A histidine in a loop near the C-terminus of the target, a glyoxalase-like domain-containing protein, stands out in this site: the starting nanobody both packs against it and hydrogen-bonds to its backbone. Nothing here comes from the bench; all structures and effects on binding are computed.

Target: MHRSRVSTVLIDVPREQASRSAQFWAGALGVRADSPPGEPQYVTLHGALPGLVTAVQALEEGEARYHLDIETDDVDAEVERLVGLGAVEESSWQGCRTLRVPGGQLVCVIPLHSDPDEFAARATSWP

Starting nanobody: EVQLVESGGGVVQPGGSLRLSCVASRIAYRLYFMAWYRQTPGNQRDWLATINRFDRTSYADSVKGRFTVSRDNAKNTVYLQMNSLRPEDTALYYCRDEIDDYWGQGTLVTVSS

That histidine is target H113, with numbering sequential along each chain rather than by an antibody scheme. Every substitution is in the binder, and each candidate is compared with the template, the best design so far.

## Candidate 1: position 54

F to G at position 54, in CDR2, removes a ring lying against target Q94, G95, C96 and I110. The variant's predicted grip is far looser, so the template stays. No reliable pose emerges, but glycine probably leaves this patch uncovered.

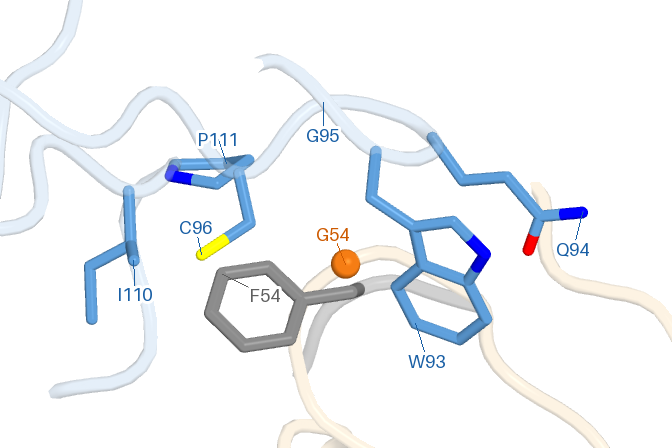
F to G at position 54 near target Q94, G95, C96 and I110, with the old side chain gray, the new orange and target residues blue. The close-ups each come from a single predicted structure, whose polar contacts are dashed; the discussion ignores those that don't recur across predictions.

## Candidate 2: positions 53 and 101

R to E at position 53 (CDR2) and D to Y at position 101 (CDR3) replace the salt-bridge partners of target D69 and R32, respectively. With both, the complex is expected to be far less stable, and the template stands. The pose is uncertain. Losing both charge pairs is a plausible cause, though their shares cannot be separated.

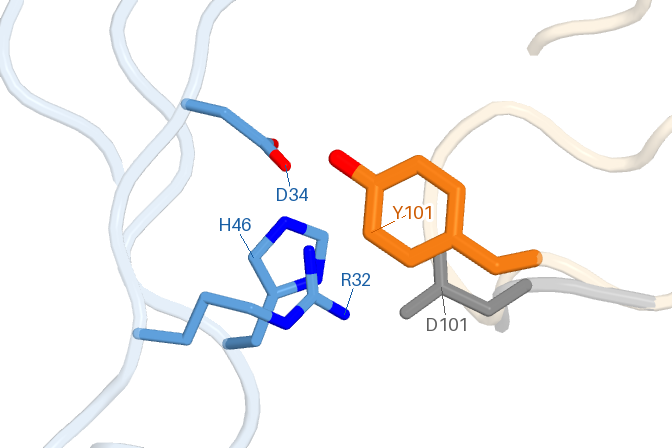
D to Y at position 101, laid onto the template's pose, near target R32, D34 and H46.

## Candidate 3: positions 28 and 99

A to V at position 28 (CDR1) accompanies I to F at position 99 (CDR3). The alanine shares a backbone hydrogen bond with target D115; the isoleucine rests on target T44 and V53, its backbone bonding to H46. Should both be adopted, the target is predicted to be held far more weakly, so neither is kept. The model finds no convincing arrangement; perhaps phenylalanine is too bulky here.

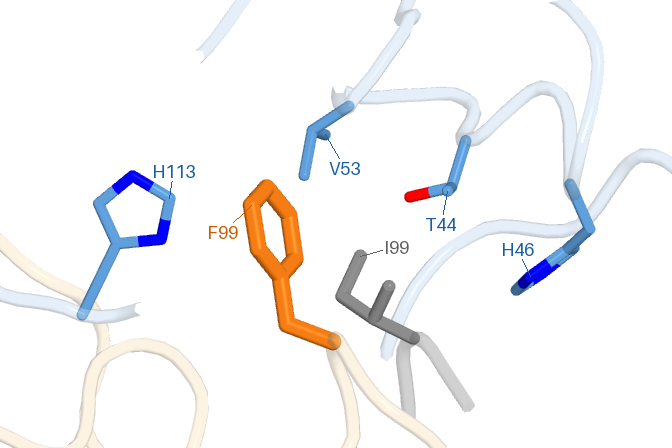
I to F at position 99 near target T44, H46 and V53.

## Candidate 4: position 98

E to H at position 98 changes a CDR3 residue touching target P36 and P37. This raises predicted affinity, and the candidate becomes the template. The histidine contacts target D34, S35, P36, T44 and H46, hydrogen-bonding to T44. This broader fit, with an acid removed near target D34, probably outweighs two costs: binder R96 nears the like-charged target R32, and binder Y32 loses its packing against target T8.

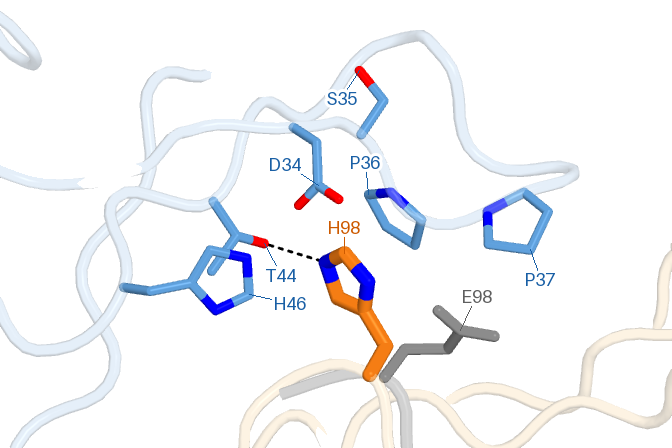
E to H at position 98 near target D34, P36, T44 and H46.

## Candidate 5: position 58

S to L at position 58 replaces a CDR2 serine that touches target G38 and hydrogen-bonds to its backbone. The template remains the better predicted binder. Leucine keeps the contact but loses the bond, while binder T50 loses its bond to target P37 and binder W47 leaves target G38. The small hydroxyl-bearing side chain seems to help seat this target loop.

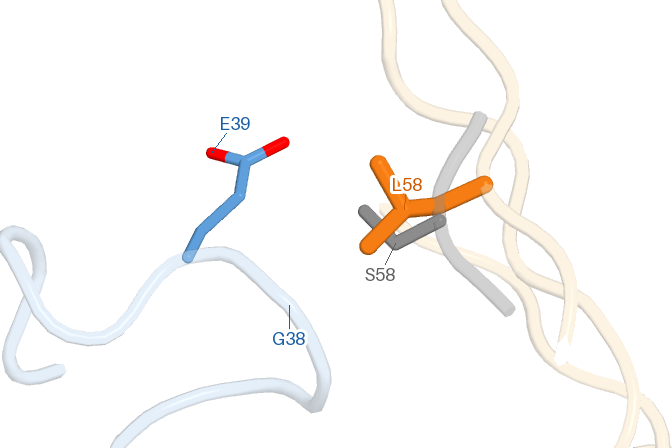
S to L at position 58 near target G38 and E39.

## Candidate 6: position 56

R to G at position 56 removes a CDR2 side chain that only grazes target E39 and Q94. The modelled grip is about the same, and the template is unchanged. Glycine makes no lasting contact, suggesting that the arginine contributes little.

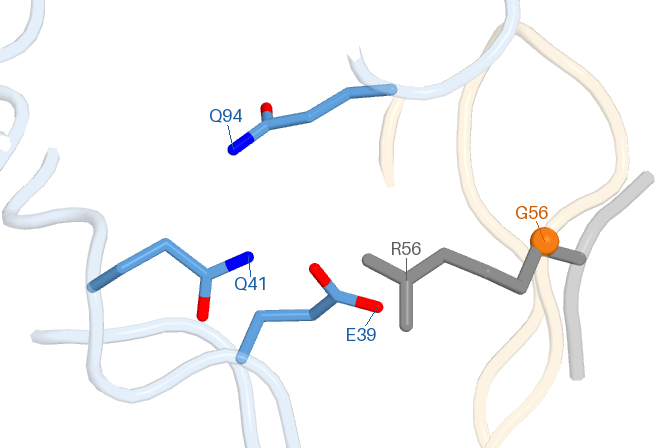
R to G at position 56 near target E39, Q41 and Q94.

## Candidate 7: positions 32 and 33

Y to F at position 32 and F to Q at position 33 alter CDR1. The tyrosine hydrogen-bonds to target T8 and meets V53 and H113; the phenylalanine lies against target P36, E39 and Y42. Assuming the binder acquires both, the computed complex is far less stable, so both are dropped. No dependable pose results. The missing hydroxyl, the missing ring or both could be responsible.

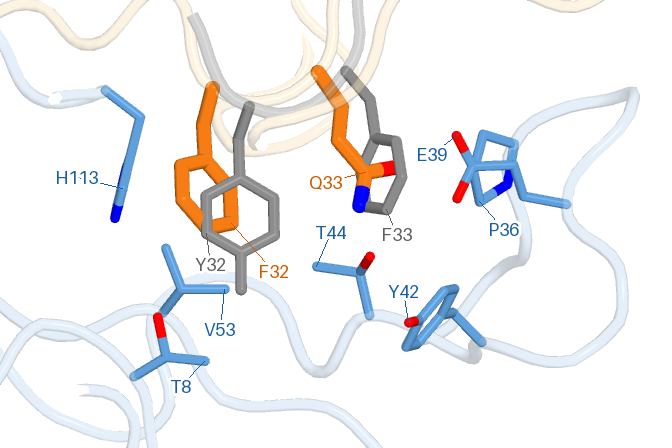
Y to F at position 32 and F to Q at position 33 near target T8, P36, Y42 and H113.

## Candidate 8: positions 29 and 58

Y to S at position 29 (CDR1) joins S to N at position 58. In this template, the tyrosine only brushes target H113 and S114, while the serine bonds to target G38. With these adopted, the predicted hold is weaker, and the template stays. The new serine skims target H113 and D115, and the asparagine skims target G38 and E39. As with leucine, the bond to target G38 disappears, a possible cause, though position 29 may also contribute.

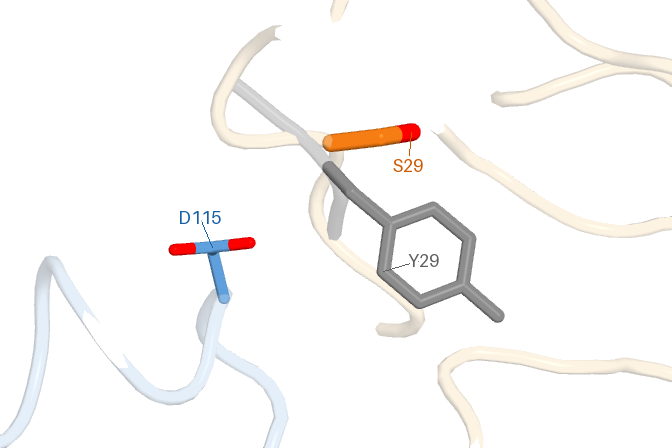
Y to S at position 29 near target D115.

## Candidate 9: positions 56 and 98

R to W at position 56 and H to F at position 98 replace the arginine grazing target E39 and Q94 and the histidine bonded to target T44. Together they lower predicted affinity and are discarded. Tryptophan rests on target Q94; phenylalanine touches target D34, P36 and P37, its backbone bonding to T44 and H46. Histidine's polar ring may suit this spot better, but the tryptophan could also be at fault.

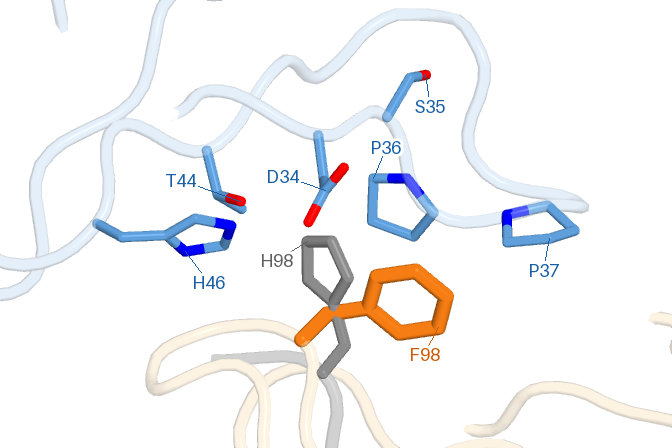
H to F at position 98 near target D34, P36, T44 and H46.

## Candidate 10: positions 30 and 101

R to G at position 30 (CDR1) comes with D to E at position 101. The arginine scarcely reaches target H113; the aspartate forms a salt bridge with target R32. The template is outperformed in predicted binding, and both substitutions carry forward. Glutamate keeps the bridge and adds contact with target H46, while glycine lightly touches target H113 through D115. Binder Y29 settles against target G51 and L52, and binder R96 no longer sits close to target R32. Longer reach and a more flexible CDR1 may both help; neither is tested alone.

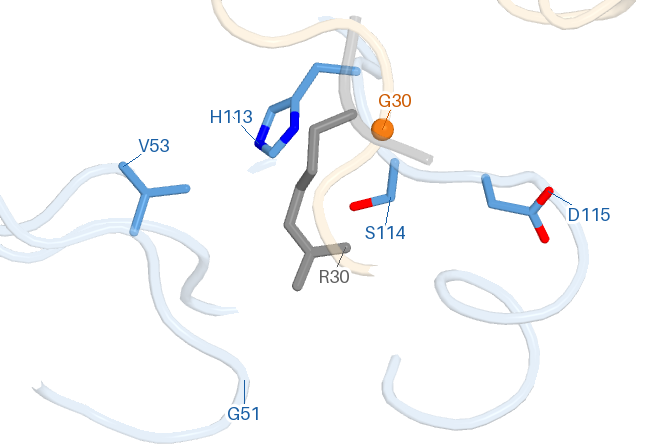
R to G at position 30 near target H113, S114 and D115.

## Candidate 11: position 28

A to S at position 28 changes a residue that now lacks any persistent target contact. The computed grip is essentially no tighter or looser, so alanine stays. Serine only brushes target R122, consistent with a peripheral position.

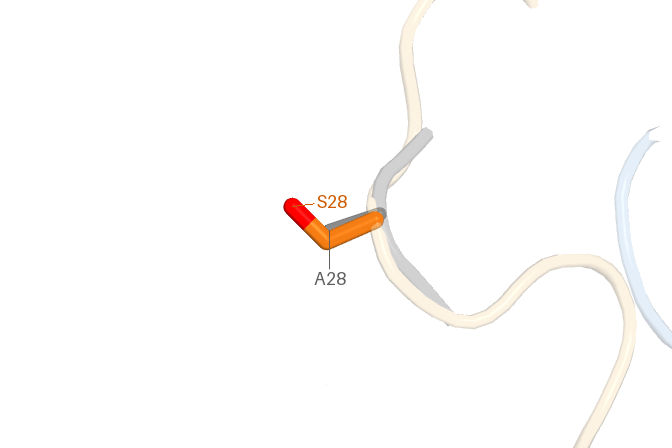
A to S at position 28, with no target residue close enough to draw.

## Candidate 12: position 101

E to Q at position 101 neutralizes the residue that pairs with target R32 and touches H46. With this substitution, the complex is predicted to be less stable, and glutamate stays. Glutamine hydrogen-bonds to target R32 and contacts D34, but the salt bridge is gone. Since the side chains are similar in size, charge is probably what matters.

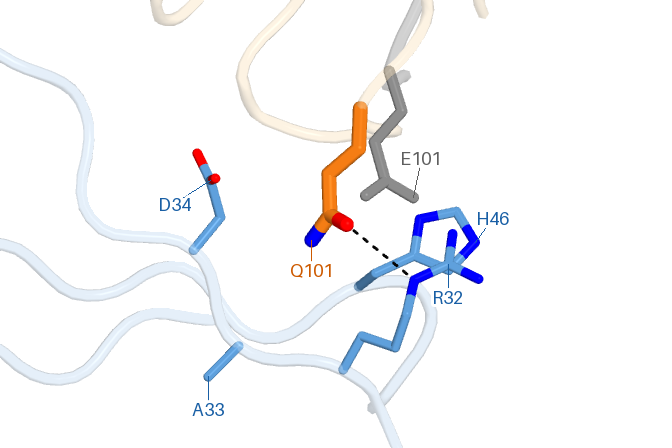
E to Q at position 101 near target R32, D34 and H46.

## Candidate 13: position 29

Y to F at position 29 trims the hydroxyl from a residue lying against target G51, L52 and V53, with a backbone hydrogen bond to H113. Should it be adopted, the target is expected to be held about equally tightly; the template stands. All those contacts persist, suggesting that the hydroxyl is dispensable.

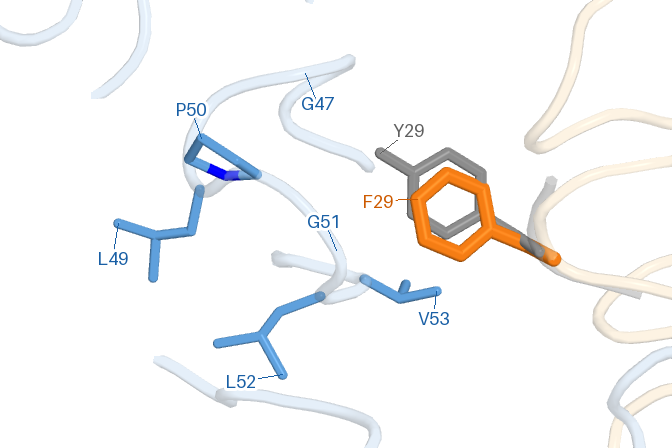
Y to F at position 29 near target G51, L52 and V53.

## Candidate 14: positions 32 and 98

Y to I at position 32 and H to D at position 98 replace the hydrogen-bond partners of target T8 and T44, respectively. The pair sharply lowers predicted affinity and is dropped. Isoleucine still meets target V53 and H113 but loses T8. Aspartate touches target P36 and puts negative charge beside target D34, as binder E101 now does too. Lost bonds and repulsion probably combine.

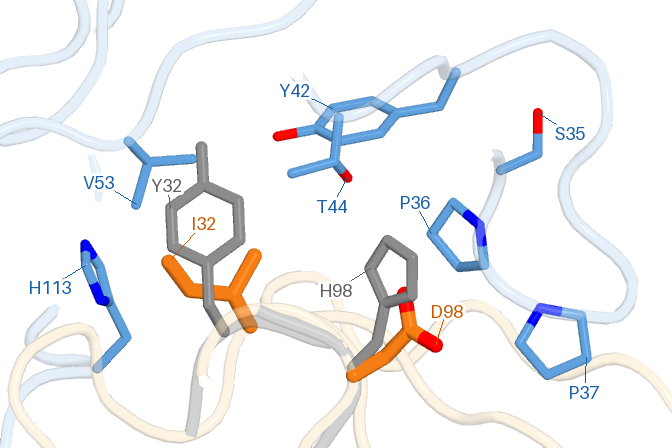
Y to I at position 32 and H to D at position 98 near target P36, T44, V53 and H113.

## Candidate 15: position 54

F to Y at position 54 adds a hydroxyl to the ring resting on target C96 and I110. The template is roughly matched in predicted binding and is retained. Tyrosine covers those residues plus target Q94 and G95, while binder N52 loses its bond to target E39. Set beside the glycine result, this suggests that the patch needs covering and either ring serves.

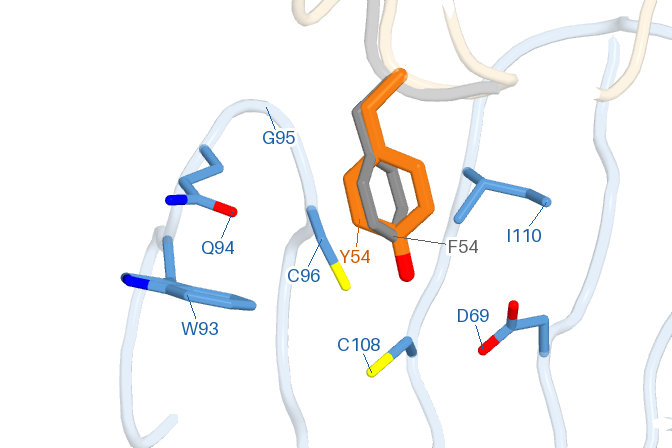
F to Y at position 54 near target Q94, G95, C96 and I110.

## Candidate 16: position 27

I to H at position 27 changes a CDR1 residue in glancing contact with target D115. The variant's modelled grip is about as tight as before, so isoleucine stays. Histidine only skims target D115 and E118, probably too lightly to matter.

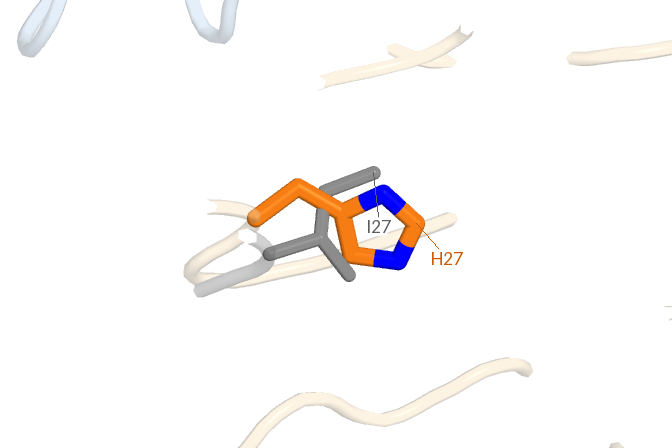
I to H at position 27, with no target residue close enough to draw.

## What the predictions favor

The best design is candidate 10, predicted to bind far better than the start. It carries R to G at position 30, E to H at position 98 and D to E at position 101.

Final nanobody: EVQLVESGGGVVQPGGSLRLSCVASRIAYGLYFMAWYRQTPGNQRDWLATINRFDRTSYADSVKGRFTVSRDNAKNTVYLQMNSLRPEDTALYYCRDHIDEYWGQGTLVTVSS

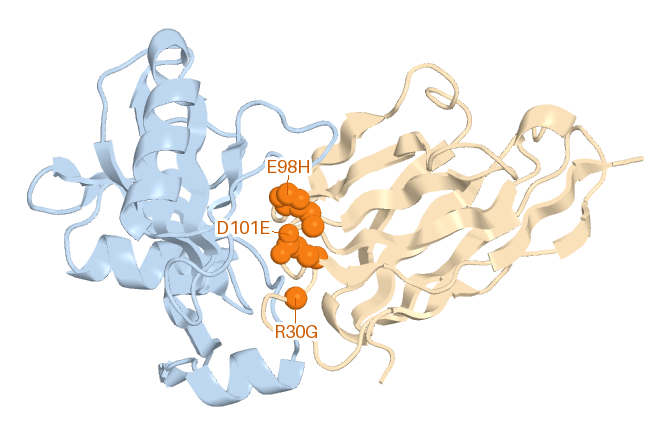
The final complex, with the target pale blue, the binder pale orange and side chains differing from the start as orange spheres.

In CDR3, the predictions favor histidine at 98, bonding to target T44, and an acid at 101 facing target R32, with glutamate succeeding alongside glycine at 30. In CDR2, they favor an aromatic ring at 54 over target C96 and I110, and serine at 58 against target G38.

Binder Y32, F33, R53 and I99 also appear to carry the interface, supplying aromatic packing, a positive charge for target D69 and a branched hydrophobic group, although they are changed only in paired substitutions. Binder Y29 and L31 hold target H113 through backbone hydrogen bonds, and phenylalanine serves as well at 29. Positions 27, 28 and 56 tolerate the single substitutions tried, without gain.

The predictions argue against stripping the ring from 54, enlarging 58 or neutralizing 101 and, more tentatively, against placing acids beside target D34 or D69.